The target is a ferrous iron transporter FeoA-like domain-containing protein from Eubacteriales, and the binder is an antibody Fv, one heavy-chain and one light-chain variable domain. Structures and outcomes alike are computed, not measured: every effect described here rests on how a structure prediction model scores the interface. Residues are numbered sequentially along each chain shown, not by an antibody scheme.

Target sequence: MNRPLSSIKKGSVVYIQNIESCSQCKHHLEEMGFIPGTPVEVCRCCNKGPLVVAIRGGKIMLGQEMARHIMVK

Starting design: VH: EVQLVESGGGLVQPGGSLRLSCAASGFTISDYVIHWVRQAPGKGLEWVASILSGEDVTYYADSVKGRFTISADTSKNTAYLQMNSLRAEDTAVYYCARDLGGRDGFGAGYWGQGTLVTVSS VL: DIQMTQSPSSLSASVGDRVTITCRASQSISFYLAWYQQKPGKAPKLLIYSASTLYSGVPSRFSGSRSGTDFTLTISSLQPEDFATYYCQQVSFSGPSTFGQGTKVEIK

The two are predicted to dock like this:
């Protein structure tokens, strides 16, 4: 149920739970809007390149490494 | 094997136009961010433009905005840089590069060998 | 745009020296910082991405660190093949990217 954002399929809308195992990136991700309760739509699911997500009405590219730290439900 | 090969450079007069190509092999171009980075003779690196063609996301440096257009043709696995209204300060070696993206984070891990554009009367 | 101020512009060093190169971002860029090495007539090569992550195949004498908006590339023991120009780059996910002006590392 609580899963990394990097595992979410294109077209799914999920909700931010927390950010794990990346104290270096936590503040930046929170400033971009990755805070608990925020809805995120996965616009591009990616086996080989960045995810593209819609958050707060904008599109953001995320590397898979960073997306693995963002837990969603 | 990942490869990027630039072409289309040459001598052009100020105000002229030129289209650069970046032929990609070993990966699908629409899956990765492609950058154009230039380097004037004896100078440092300058980022020019980026594209993620699978999502129609493009970014441009202020110095080229309105004059240059980055694009890609997935059927040819090739990115392009259309350069219009060329100025002397656009003289540089132009590199295309693939961002790491995805699993490895962001930074340009793969580079072409560059193509020289000379803008001179 | 985010400015990247790289220092020094050049330095002279001997084989075996510890070399430190610094970039400062004009505003927060988190860990979105890459380091490159470039030799004359060649394309740049990626050394470090995400501020401190060593790129595949890069010798472990290279390391990167971050303190706020200050980023440091360190070569712990300079080798003959390390004489080159080094660049930092902030890698934006949602806007323009920028490079530092470069640091030339020369033989003393």
């Amino acid at each position: 149920m609580n899963r990394p954002l990097s595992s979410i399929k294109k077209g799914s809308v999920v909700y931010i739970q927390n950010i794990e195992s990346c104290s270096q990136c936590k503040h930046h991700l929170e400033e971009m809007g990755f805070i608990p309760g925020t809805p995120v739509e996965v616009c591009r699911c990616c086996n080989k390149g960045p995810l593209v997500v819609a958050i707060r009405g904008g599109k953001i590219m995320l590397g898979q490494e960073m997306a693995r730290h963002i837990m969603v439900k | 094997e990942v490869q990027l090969v630039e072409s289309g450079g040459g001598l052009v007069q100020p105000g002229g136009s030129l289209r650069l190509s970046c032929a990609a092999s070993g990966f699908t171009i629409s899956d990765y961010v492609i950058h154009w980075v230039r380097q004037a003779p004896g100078k440092g690196l300058e980022w020019v433009a980026s594209i993620l063609s699978g999502e129609d996301v493009t970014y441009y440096a202020d110095s080229v905005k309105g004059r240059f257009t980055i694009s890609a043709d997935t059927s040819k696995n090739t990115a392009y840089l259309q350069m219009n209204s060329l100025r002397a300060e656009d003289t540089a070696v132009y590199y295309c590069a693939r961002d790491l993206g995805g699993r490895d984070g962001f930074g340009a891990g793969y580079w072409g060998q560059g193509t020289l554009v000379t803008v001179s009367s | 745009d985010i400015q990247m101020t790289q220092s020094p512009s050049s330095l002279s060093a001997s084989v075996g020296d510890r070399v430190t190169i610094t970039c400062r971002a004009s505003q927060s860029i988190s860990f979105y910082l890459a380091w490159y090495q470039q030799k004359p007539g060649k394309a740049p090569k990626l050394l470090i991405y995400s501020a401190s992550t060593l790129y595949s195949g890069v010798p472990s004498r290279f390391s990167g660190s971050r303190s706020g908006t200050d980023f440091t590339l360190t070569i712990s023991s300079l080798q003959p093949e390390d004489f080159a120009t080094y660049y930092c780059q902030q890698v934006s996910f949602s806007g323009p990217s920028t490079f530092g002006q470069g640091t030339k590392v020369e033989i003393k």

In its predicted pose, the starting design lays both chains on the target. Heavy-chain Val33, Leu52, Tyr59 and Phe106 gather around the target's Met61, while heavy-chain Asp31 and Glu55 pair with the target's charged Arg44 and Lys59. Heavy-chain Gly102 and Arg103 bond to the target's Gln64 and Asn47. Light-chain Ser30, Phe31, Tyr32 and Phe93 cover the target's His28, Cys25, Met61 and Met66. This is the first reference; each step mutates the reference of the moment.

The first step combines heavy-chain L52S, Y59F and D104R with light-chain Y32R. Leu52 rests on the target's Arg44 and Met61, Tyr59 on Met61, and light-chain Tyr32 on His28 and Met66; Asp104 only grazes Glu65. Quick sanity check on this set: gain, loss, or wash?

Prediction: Loss. The reference stays. The model settles on no trustworthy pose, so there are no new contacts to read. Trading greasy Leu52 for polar serine may contribute, but four mutations move together.

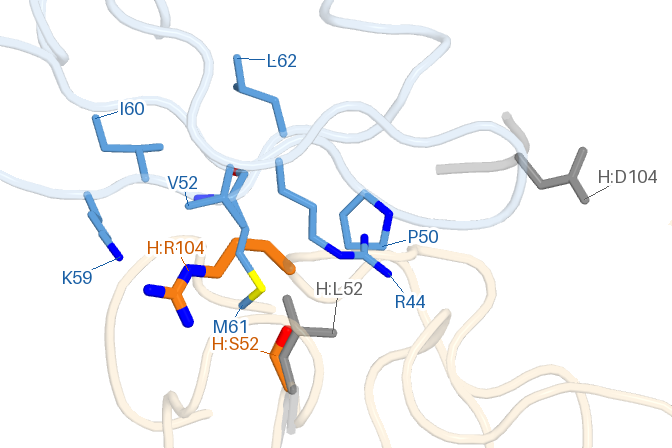
Close-up of heavy-chain L52S and D104R laid onto the earlier design's pose, old side chains gray, new ones orange, and target residues including Arg44, Pro50 and Met61 blue. Each close-up shows one of several predicted models, with close polar atoms joined by dashes; the discussion ignores those that don't recur across predictions.

Heavy-chain Arg103, in CDR-H3, reaches the backbone of the target's Asn47 with a side-chain hydrogen bond. The mutation is R103G. Does it render the binder less effective at binding the target?

Prediction: No; about equally effective, so the reference is unchanged. Gly103 lies lightly against Gly49, Gln64 and Glu65, and heavy-chain Leu52 picks up contact with Pro50. The lost hydrogen bond was probably worth little here.

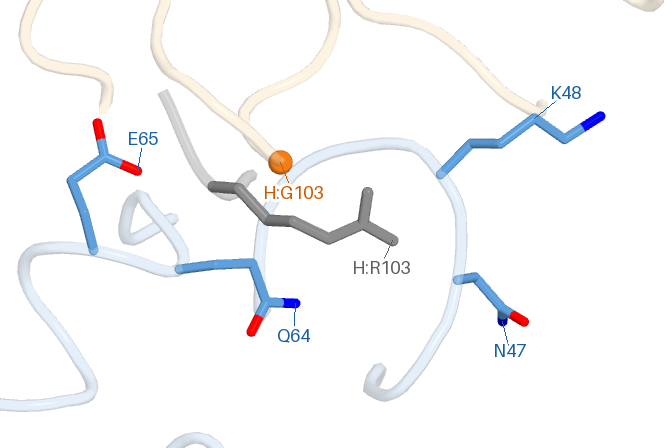
Close-up of heavy-chain R103G, with the target's Asn47, Lys48, Gln64 and Glu65.

Next come heavy-chain V57I and light-chain S30L and S92N. Val57, in CDR-H2, and Ser92, in CDR-L3, have no steady contact with the target; Ser30, in CDR-L1, touches its His28. Tell me plainly whether this trio helps or harms the binder's binding.

Prediction: Helps. All three mutations carry forward in a new reference. Ile57 now meets the target's Val52, Lys59 and Met61, and Leu30 meets Cys25 and His28, while Asn92 still finds nothing steady. The added greasy contact plausibly matters, though the step cannot divide the credit.

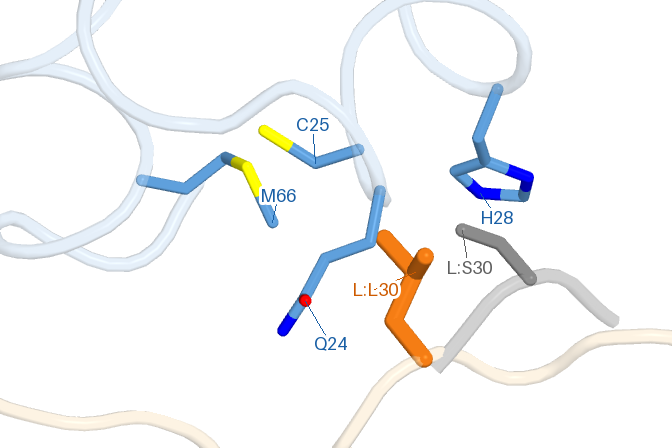
Close-up of light-chain S30L, with the target's Gln24, Cys25, His28 and Met66.

Four heavy-chain mutations arrive together: D31V, G54D, G102N and D104P. In the reference, all four old residues make only light contact: Asp31 around the target's Arg44 and Lys48, Gly54 at Arg44, Gly102 around Pro50 and Gln64, and Asp104 at Glu65. Would one anticipate this variant to bind the target less well than the reference?

Prediction: Yes, far weaker binding is anticipated, and none of the four is kept. No reliable pose emerges. Losing Asp31's negative charge near Arg44 may hurt, but the set does not isolate it.

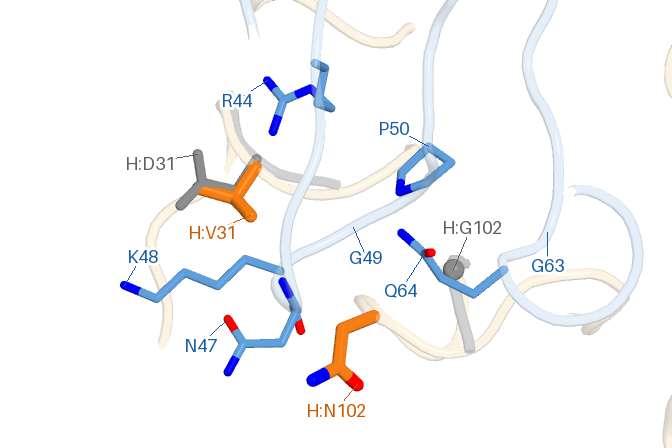
Close-up of heavy-chain D31V and G102N laid onto the earlier design's pose, with the target's Arg44, Lys48, Pro50 and Gln64 among the residues drawn.

Heavy-chain Phe106, in CDR-H3, sits against the target's Pro50 and Leu62. The mutation F106Y adds one hydroxyl. Quick sanity check: gain, loss, or wash?

Prediction: Loss. Phe106 stays. Tyr106 does gain side-chain hydrogen bonds to the backbone of Leu62 and Gly63, but gives up its packing on Pro50 and Leu62. The polar gain apparently doesn't repay the greasy contact.

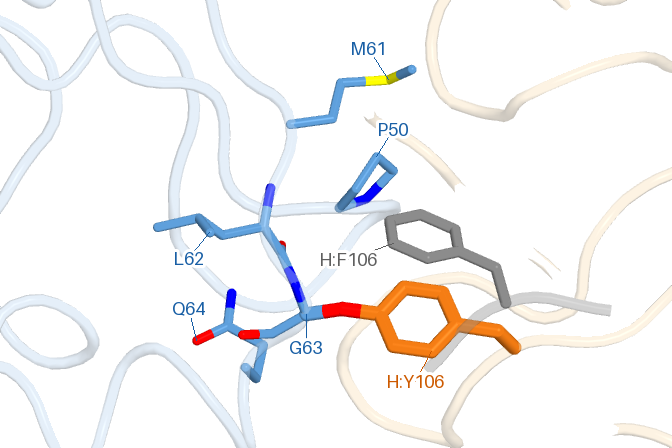
Close-up of heavy-chain F106Y, with the target's Pro50, Met61, Leu62, Gly63 and Gln64.

Heavy-chain Tyr32, in CDR-H1, lies on the target's Gly49. The mutation Y32G removes its whole side chain. Does it render the binder less effective at binding the target?

Prediction: Yes, less effective, and the reference holds. The model no longer places the binder with confidence. Since this mutation acts alone, the loss of the aromatic ring's contact is the likely reason.

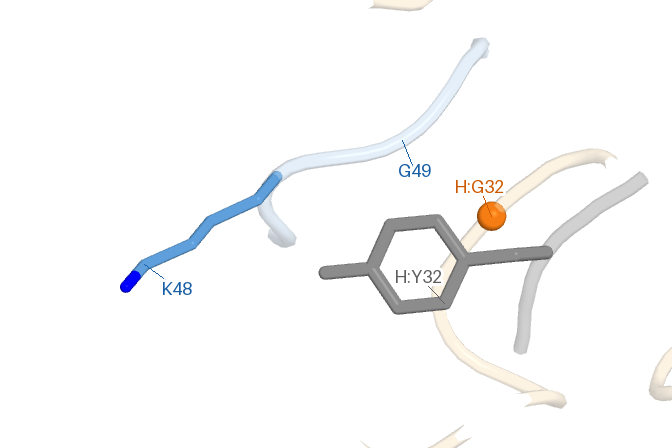
Close-up of heavy-chain Y32G, with the target's Lys48 and Gly49.

This step joins heavy-chain L52G with light-chain F31Y and S94L. Leu52 packs against the target's Pro50 and Met61, Phe31 against Met66, and Ser94, in CDR-L3, brushes Met32. Tell me plainly whether the set helps or harms the binder's binding.

Prediction: Harms, and by a large margin; the reference is untouched. With no dependable pose, new contacts cannot be described. Glycine at 52 gives up greasy surface facing Met61, a possible cause that the other two mutations leave unproven.

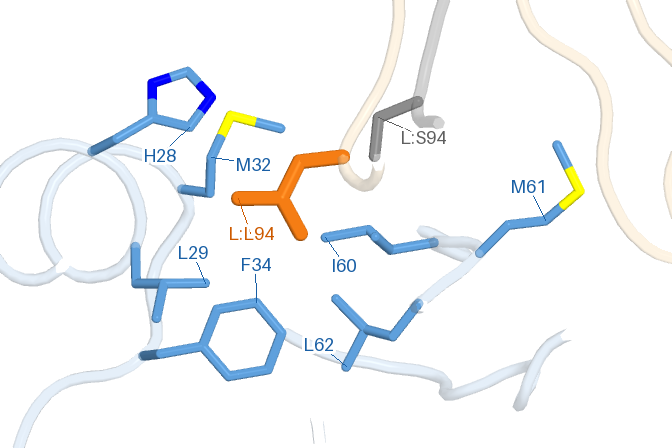
Close-up of light-chain S94L, with the target's His28, Met32, Ile60 and Met61 among the residues drawn.

Heavy-chain Ile57, carried since the V57I step, packs on the target's Val52, Lys59 and Met61. The mutation is I57R. Would one anticipate this variant to bind the target less well than the reference?

Prediction: Yes, far weaker binding is anticipated, and Ile57 remains. The predicted pose falls apart. A long, charged side chain probably suits this mostly greasy spot poorly, and the positive charge of Lys59 is close by.

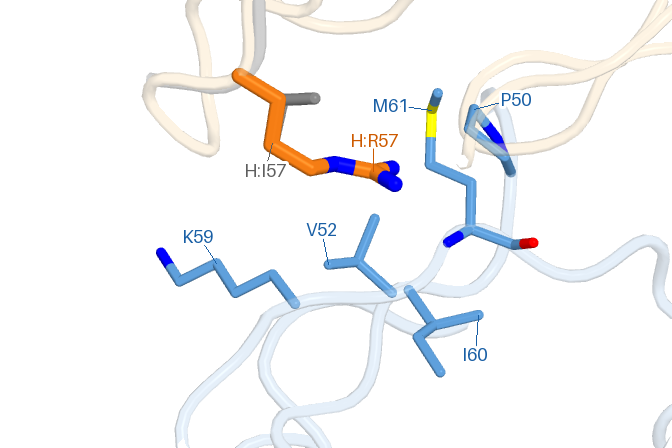
Close-up of heavy-chain I57R laid onto the earlier design's pose, with the target's Pro50, Val52, Lys59, Ile60 and Met61.

Light-chain Phe31, in CDR-L1, rests on the target's Met66. The mutation F31S swaps the ring for a small polar group. Quick sanity check: gain, loss, or wash?

Prediction: Wash. Phe31 stays in the reference. Ser31 makes only glancing contact with Glu65, and heavy-chain Arg103 loses a backbone hydrogen bond to Gln64. Phe31's ring seems to contribute little in this pose.

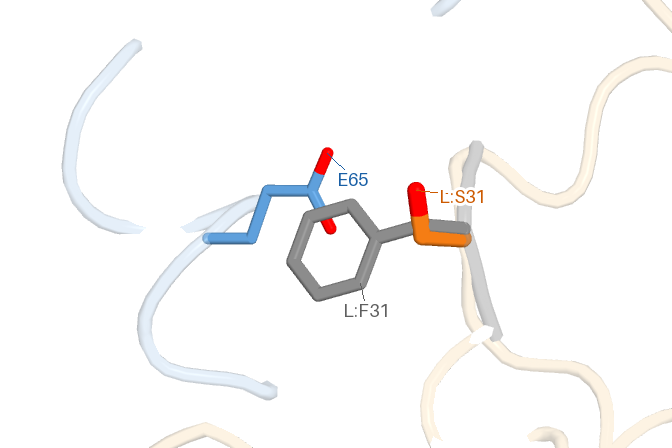
Close-up of light-chain F31S, the old binder laid onto the new pose, with the target's Glu65.

Heavy-chain E55F, R103G and G107A now join light-chain F93G. Glu55 packs on the target's Cys43 and Val52 and forms salt bridges with Arg44 and Lys59; Arg103 shares a backbone-to-backbone hydrogen bond with Gln64; Gly107 touches nothing steadily; Phe93 packs on Met61 and Leu62. Does this set render the binder less effective at binding the target?

Prediction: No, far more effective, and all four mutations enter the reference. The pose shifts. Phe55 packs on Cys43, Arg44 and Val52, Gly103 keeps the bond to Gln64, and Gly93 barely meets Met61. Heavy-chain Ile57 adds Ile60, and Tyr59 regains Met61. Phe55's broad greasy surface may help, but no single mutation earns the credit.

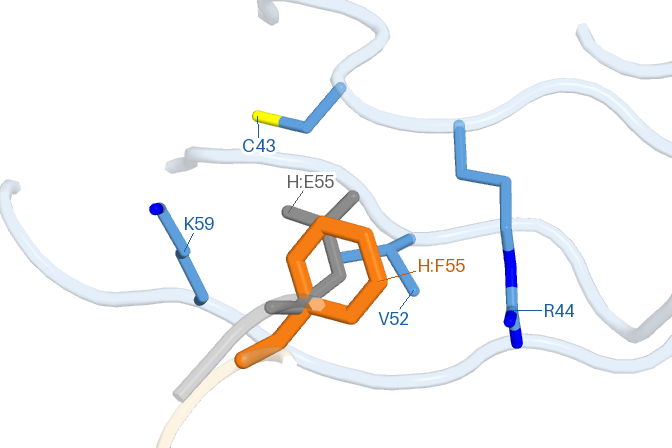
Close-up of heavy-chain E55F, with the target's Cys43, Arg44, Val52 and Lys59.

Heavy-chain Gly109, late in CDR-H3, has no steady contact with the target. The mutation is G109A. Tell me plainly whether it helps or harms the binder's binding.

Prediction: Neither, really. The reference keeps Gly109. Ala109 touches nothing steadily either, so one extra methyl group away from the target probably has little to act on.

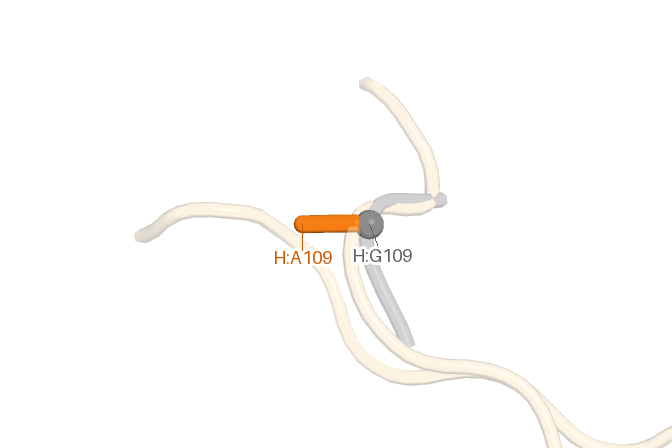
Close-up of heavy-chain G109A, with no target residue close enough to be drawn.

Three mutations follow: heavy-chain V33I and G102N, and light-chain S94W. Val33 packs on the target's Met61, Gly102 skims Lys48, Gly49 and Pro50, and Ser94 packs on Met32 while its side chain hydrogen-bonds to Met61's backbone. Would one anticipate this variant to bind the target less well than the reference?

Prediction: Yes, weaker binding is anticipated, and the reference stands. Ile33 adds contact with Pro50, but Trp94 swaps the bond to Met61 for packing on His28 and Met32. That lost bond may matter; the combination leaves it open.

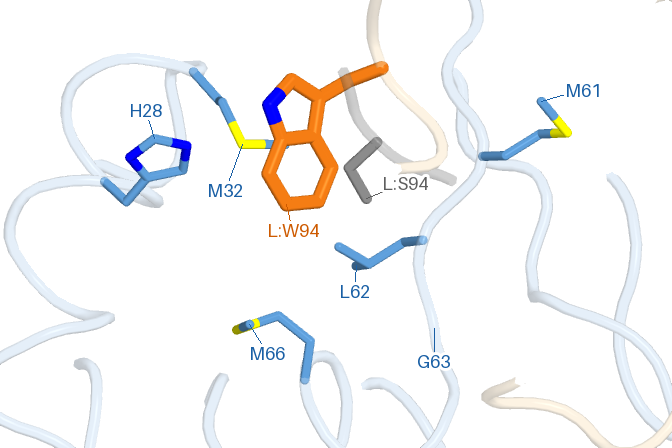
Close-up of light-chain S94W, with the target's His28, Met32, Met61 and Met66 among the residues drawn.

Now heavy-chain F55I meets light-chain L30F, Y32R and G93S. Phe55 packs on the target's Cys43, Arg44 and Val52. Leu30 packs on Cys22, Glu65 and Met66; Tyr32 packs on Gly63, Glu65 and Met66 and hydrogen-bonds to the backbone of the last two; Gly93 grazes Met61. Quick sanity check: gain, loss, or wash?

Prediction: Loss, a large one, so nothing carries over. The pose shifts. Ile55 keeps its predecessor's contacts, Phe30 reaches Gln24 and Cys25, and Ser93 even gains hydrogen bonds to Met61. Arg32, however, keeps only faint contacts, and its lost packing and bonds are a plausible, unisolated cause.

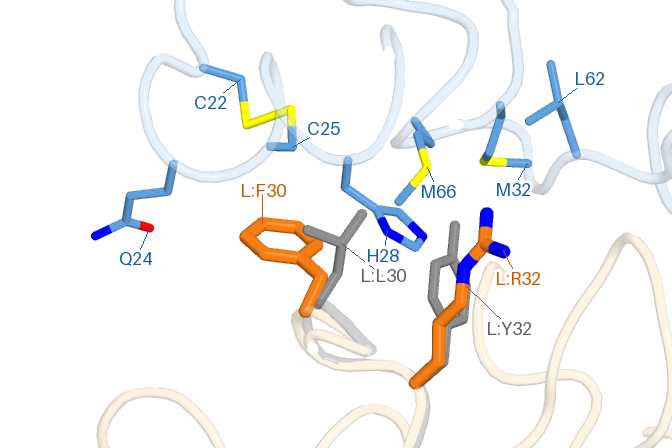
Close-up of light-chain L30F and Y32R, the old binder laid onto the new pose, with the target's Cys22, Gln24, His28 and Met66 among the residues drawn.

Heavy-chain Y59F, G102L and F106W come next. Tyr59 packs on the target's Met61, Gly102 lightly meets Lys48, Gly49 and Pro50, and Phe106 packs on Pro50 and Gly63. Does the trio render the binder less effective at binding the target?

Prediction: Yes, much less effective; the reference is kept. No pose can be trusted. The bulkier side chains at 102 and 106 may crowd the target, though the step cannot say which mutation does the damage.

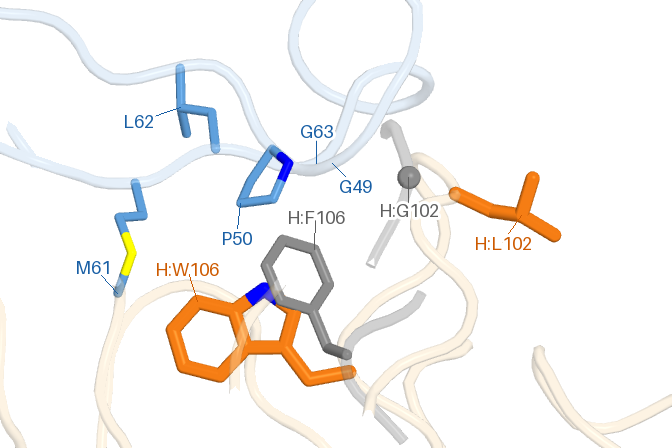
Close-up of heavy-chain G102L and F106W, with the target's Gly49, Pro50, Met61, Leu62 and Gly63.

Heavy-chain V33I, L52Y and F106S combine with light-chain L30I. Val33 and Leu52 both pack on the target's Met61, Phe106 on Pro50 and Gly63, and Leu30 on Cys22, Glu65 and Met66. Tell me plainly whether the set helps or harms the binder's binding.

Prediction: Harms, severely, and the reference stays put. The model gives no usable arrangement. Serine at 106 removes an aromatic ring from the interface, one likely contributor among four.

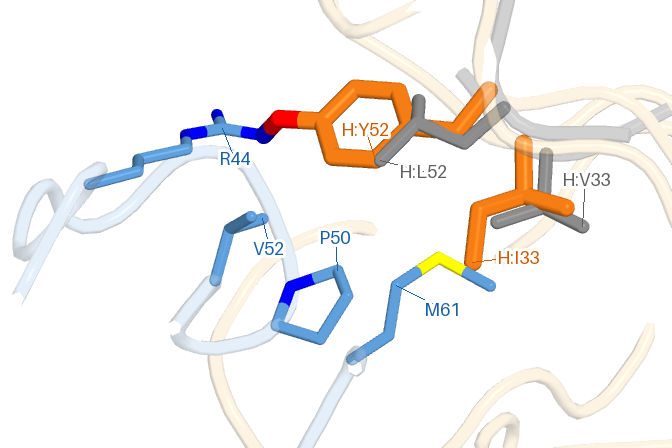
Close-up of heavy-chain V33I and L52Y, with the target's Arg44, Pro50, Val52 and Met61.

Light-chain F31S returns, now against the shifted pose, where Phe31 packs on the target's Glu65. Would one anticipate this variant to bind the target less well than the reference?

Prediction: No; one would anticipate better binding, and Ser31 joins the reference. It hydrogen-bonds to Glu65, including through its own backbone, and light-chain Arg66 gains a salt bridge with the same residue. A small polar residue probably suits charged Glu65 better than a ring does. The same mutation is a wash in the earlier pose, so context counts.

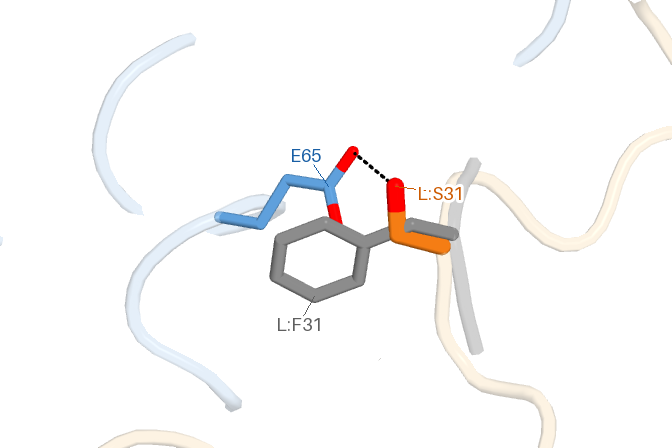
Close-up of light-chain F31S, with the target's Glu65.

Heavy-chain F55E, G103R and A108G form the next set. Phe55 packs on the target's Cys43, Arg44, Val52 and Lys59, Gly103 holds its backbone bond to Gln64, and Ala108 has no steady contact. Quick sanity check: gain, loss, or wash?

Prediction: Loss. The reference keeps Phe55, Gly103 and Ala108. Glu55 gains a salt bridge with Lys59 but loses Cys43, while Arg103 adds contact with Gln64. Giving up Phe55's greasy surface may outweigh these gains, but the contacts don't settle it.

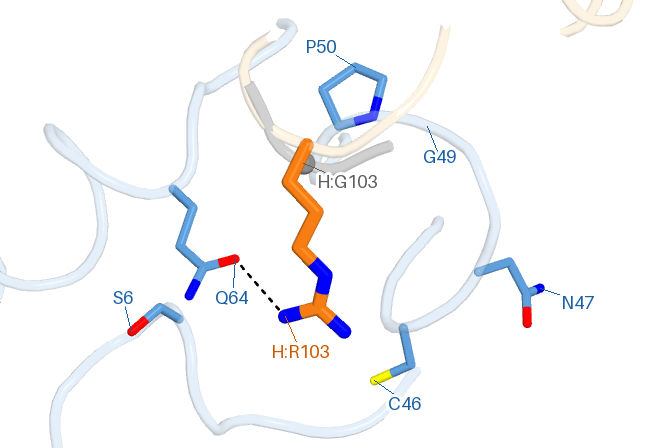
Close-up of heavy-chain G103R, with the target's Asn47, Gly49, Pro50 and Gln64 among the residues drawn.

Heavy-chain Ile57 packs on the target's Lys59, Ile60 and Met61. The mutation is I57D. Does it render the binder less effective at binding the target?

Prediction: Yes, far less effective, so Ile57 stays. No credible pose survives. Aspartate could in principle attract Lys59, yet a charge here probably costs too much greasy contact.

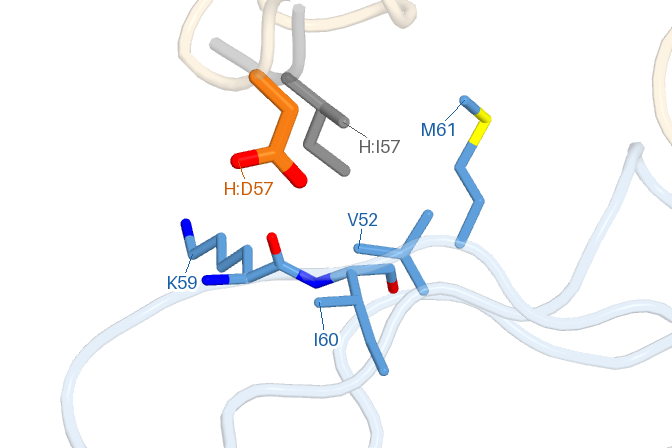
Close-up of heavy-chain I57D laid onto the earlier design's pose, with the target's Val52, Lys59, Ile60 and Met61.

The best design is therefore the reference that gains light-chain F31S. It is predicted to bind far better than the starting design, from which it differs by heavy-chain V57I, E55F, R103G and G107A and light-chain S30L, S92N, F93G and F31S.

Best design: VH: EVQLVESGGGLVQPGGSLRLSCAASGFTISDYVIHWVRQAPGKGLEWVASILSGFDITYYADSVKGRFTISADTSKNTAYLQMNSLRAEDTAVYYCARDLGGGDGFAAGYWGQGTLVTVSS VL: DIQMTQSPSSLSASVGDRVTITCRASQSILSYLAWYQQKPGKAPKLLIYSASTLYSGVPSRFSGSRSGTDFTLTISSLQPEDFATYYCQQVNGSGPSTFGQGTKVEIK

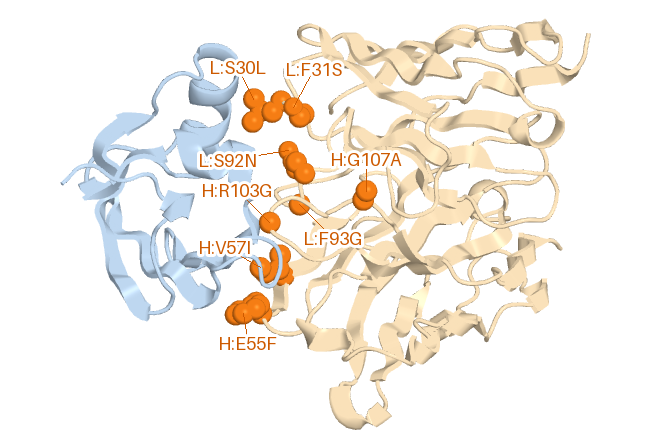
The whole final complex, target pale blue and binder pale orange, with the side chains that differ from the start as orange spheres.

What does this target want from a binder? The predictions favor a greasy heavy-chain surface over the target's Met61 and its neighbors. Position 57 gives the clearest lesson: isoleucine fits, while arginine and aspartate, each tested alone, are strongly disfavored. Phenylalanine at 106 is favored over tyrosine in a single swap; tryptophan and serine fail there only in company. Tyrosine at 32 also earns its place, since glycine alone weakens the predicted binding. Leucine at 52 and phenylalanine at 55 look favorable, but every test of them involves other mutations.

At the target's Glu65, the predictions favor a small polar residue at light-chain 31, at least in the later pose. Light-chain Tyr32 looks worth keeping, as both sets that replace it with arginine lose, and so does Ser94, with its bond to Met61's backbone. Heavy-chain 103 tolerates glycine, whose backbone can still hold Gln64. Above all, the predictions advise against placing charge at heavy-chain 57, trading away packing for a few polar bonds at 106, or expecting gains from positions that never reach the target, such as 109.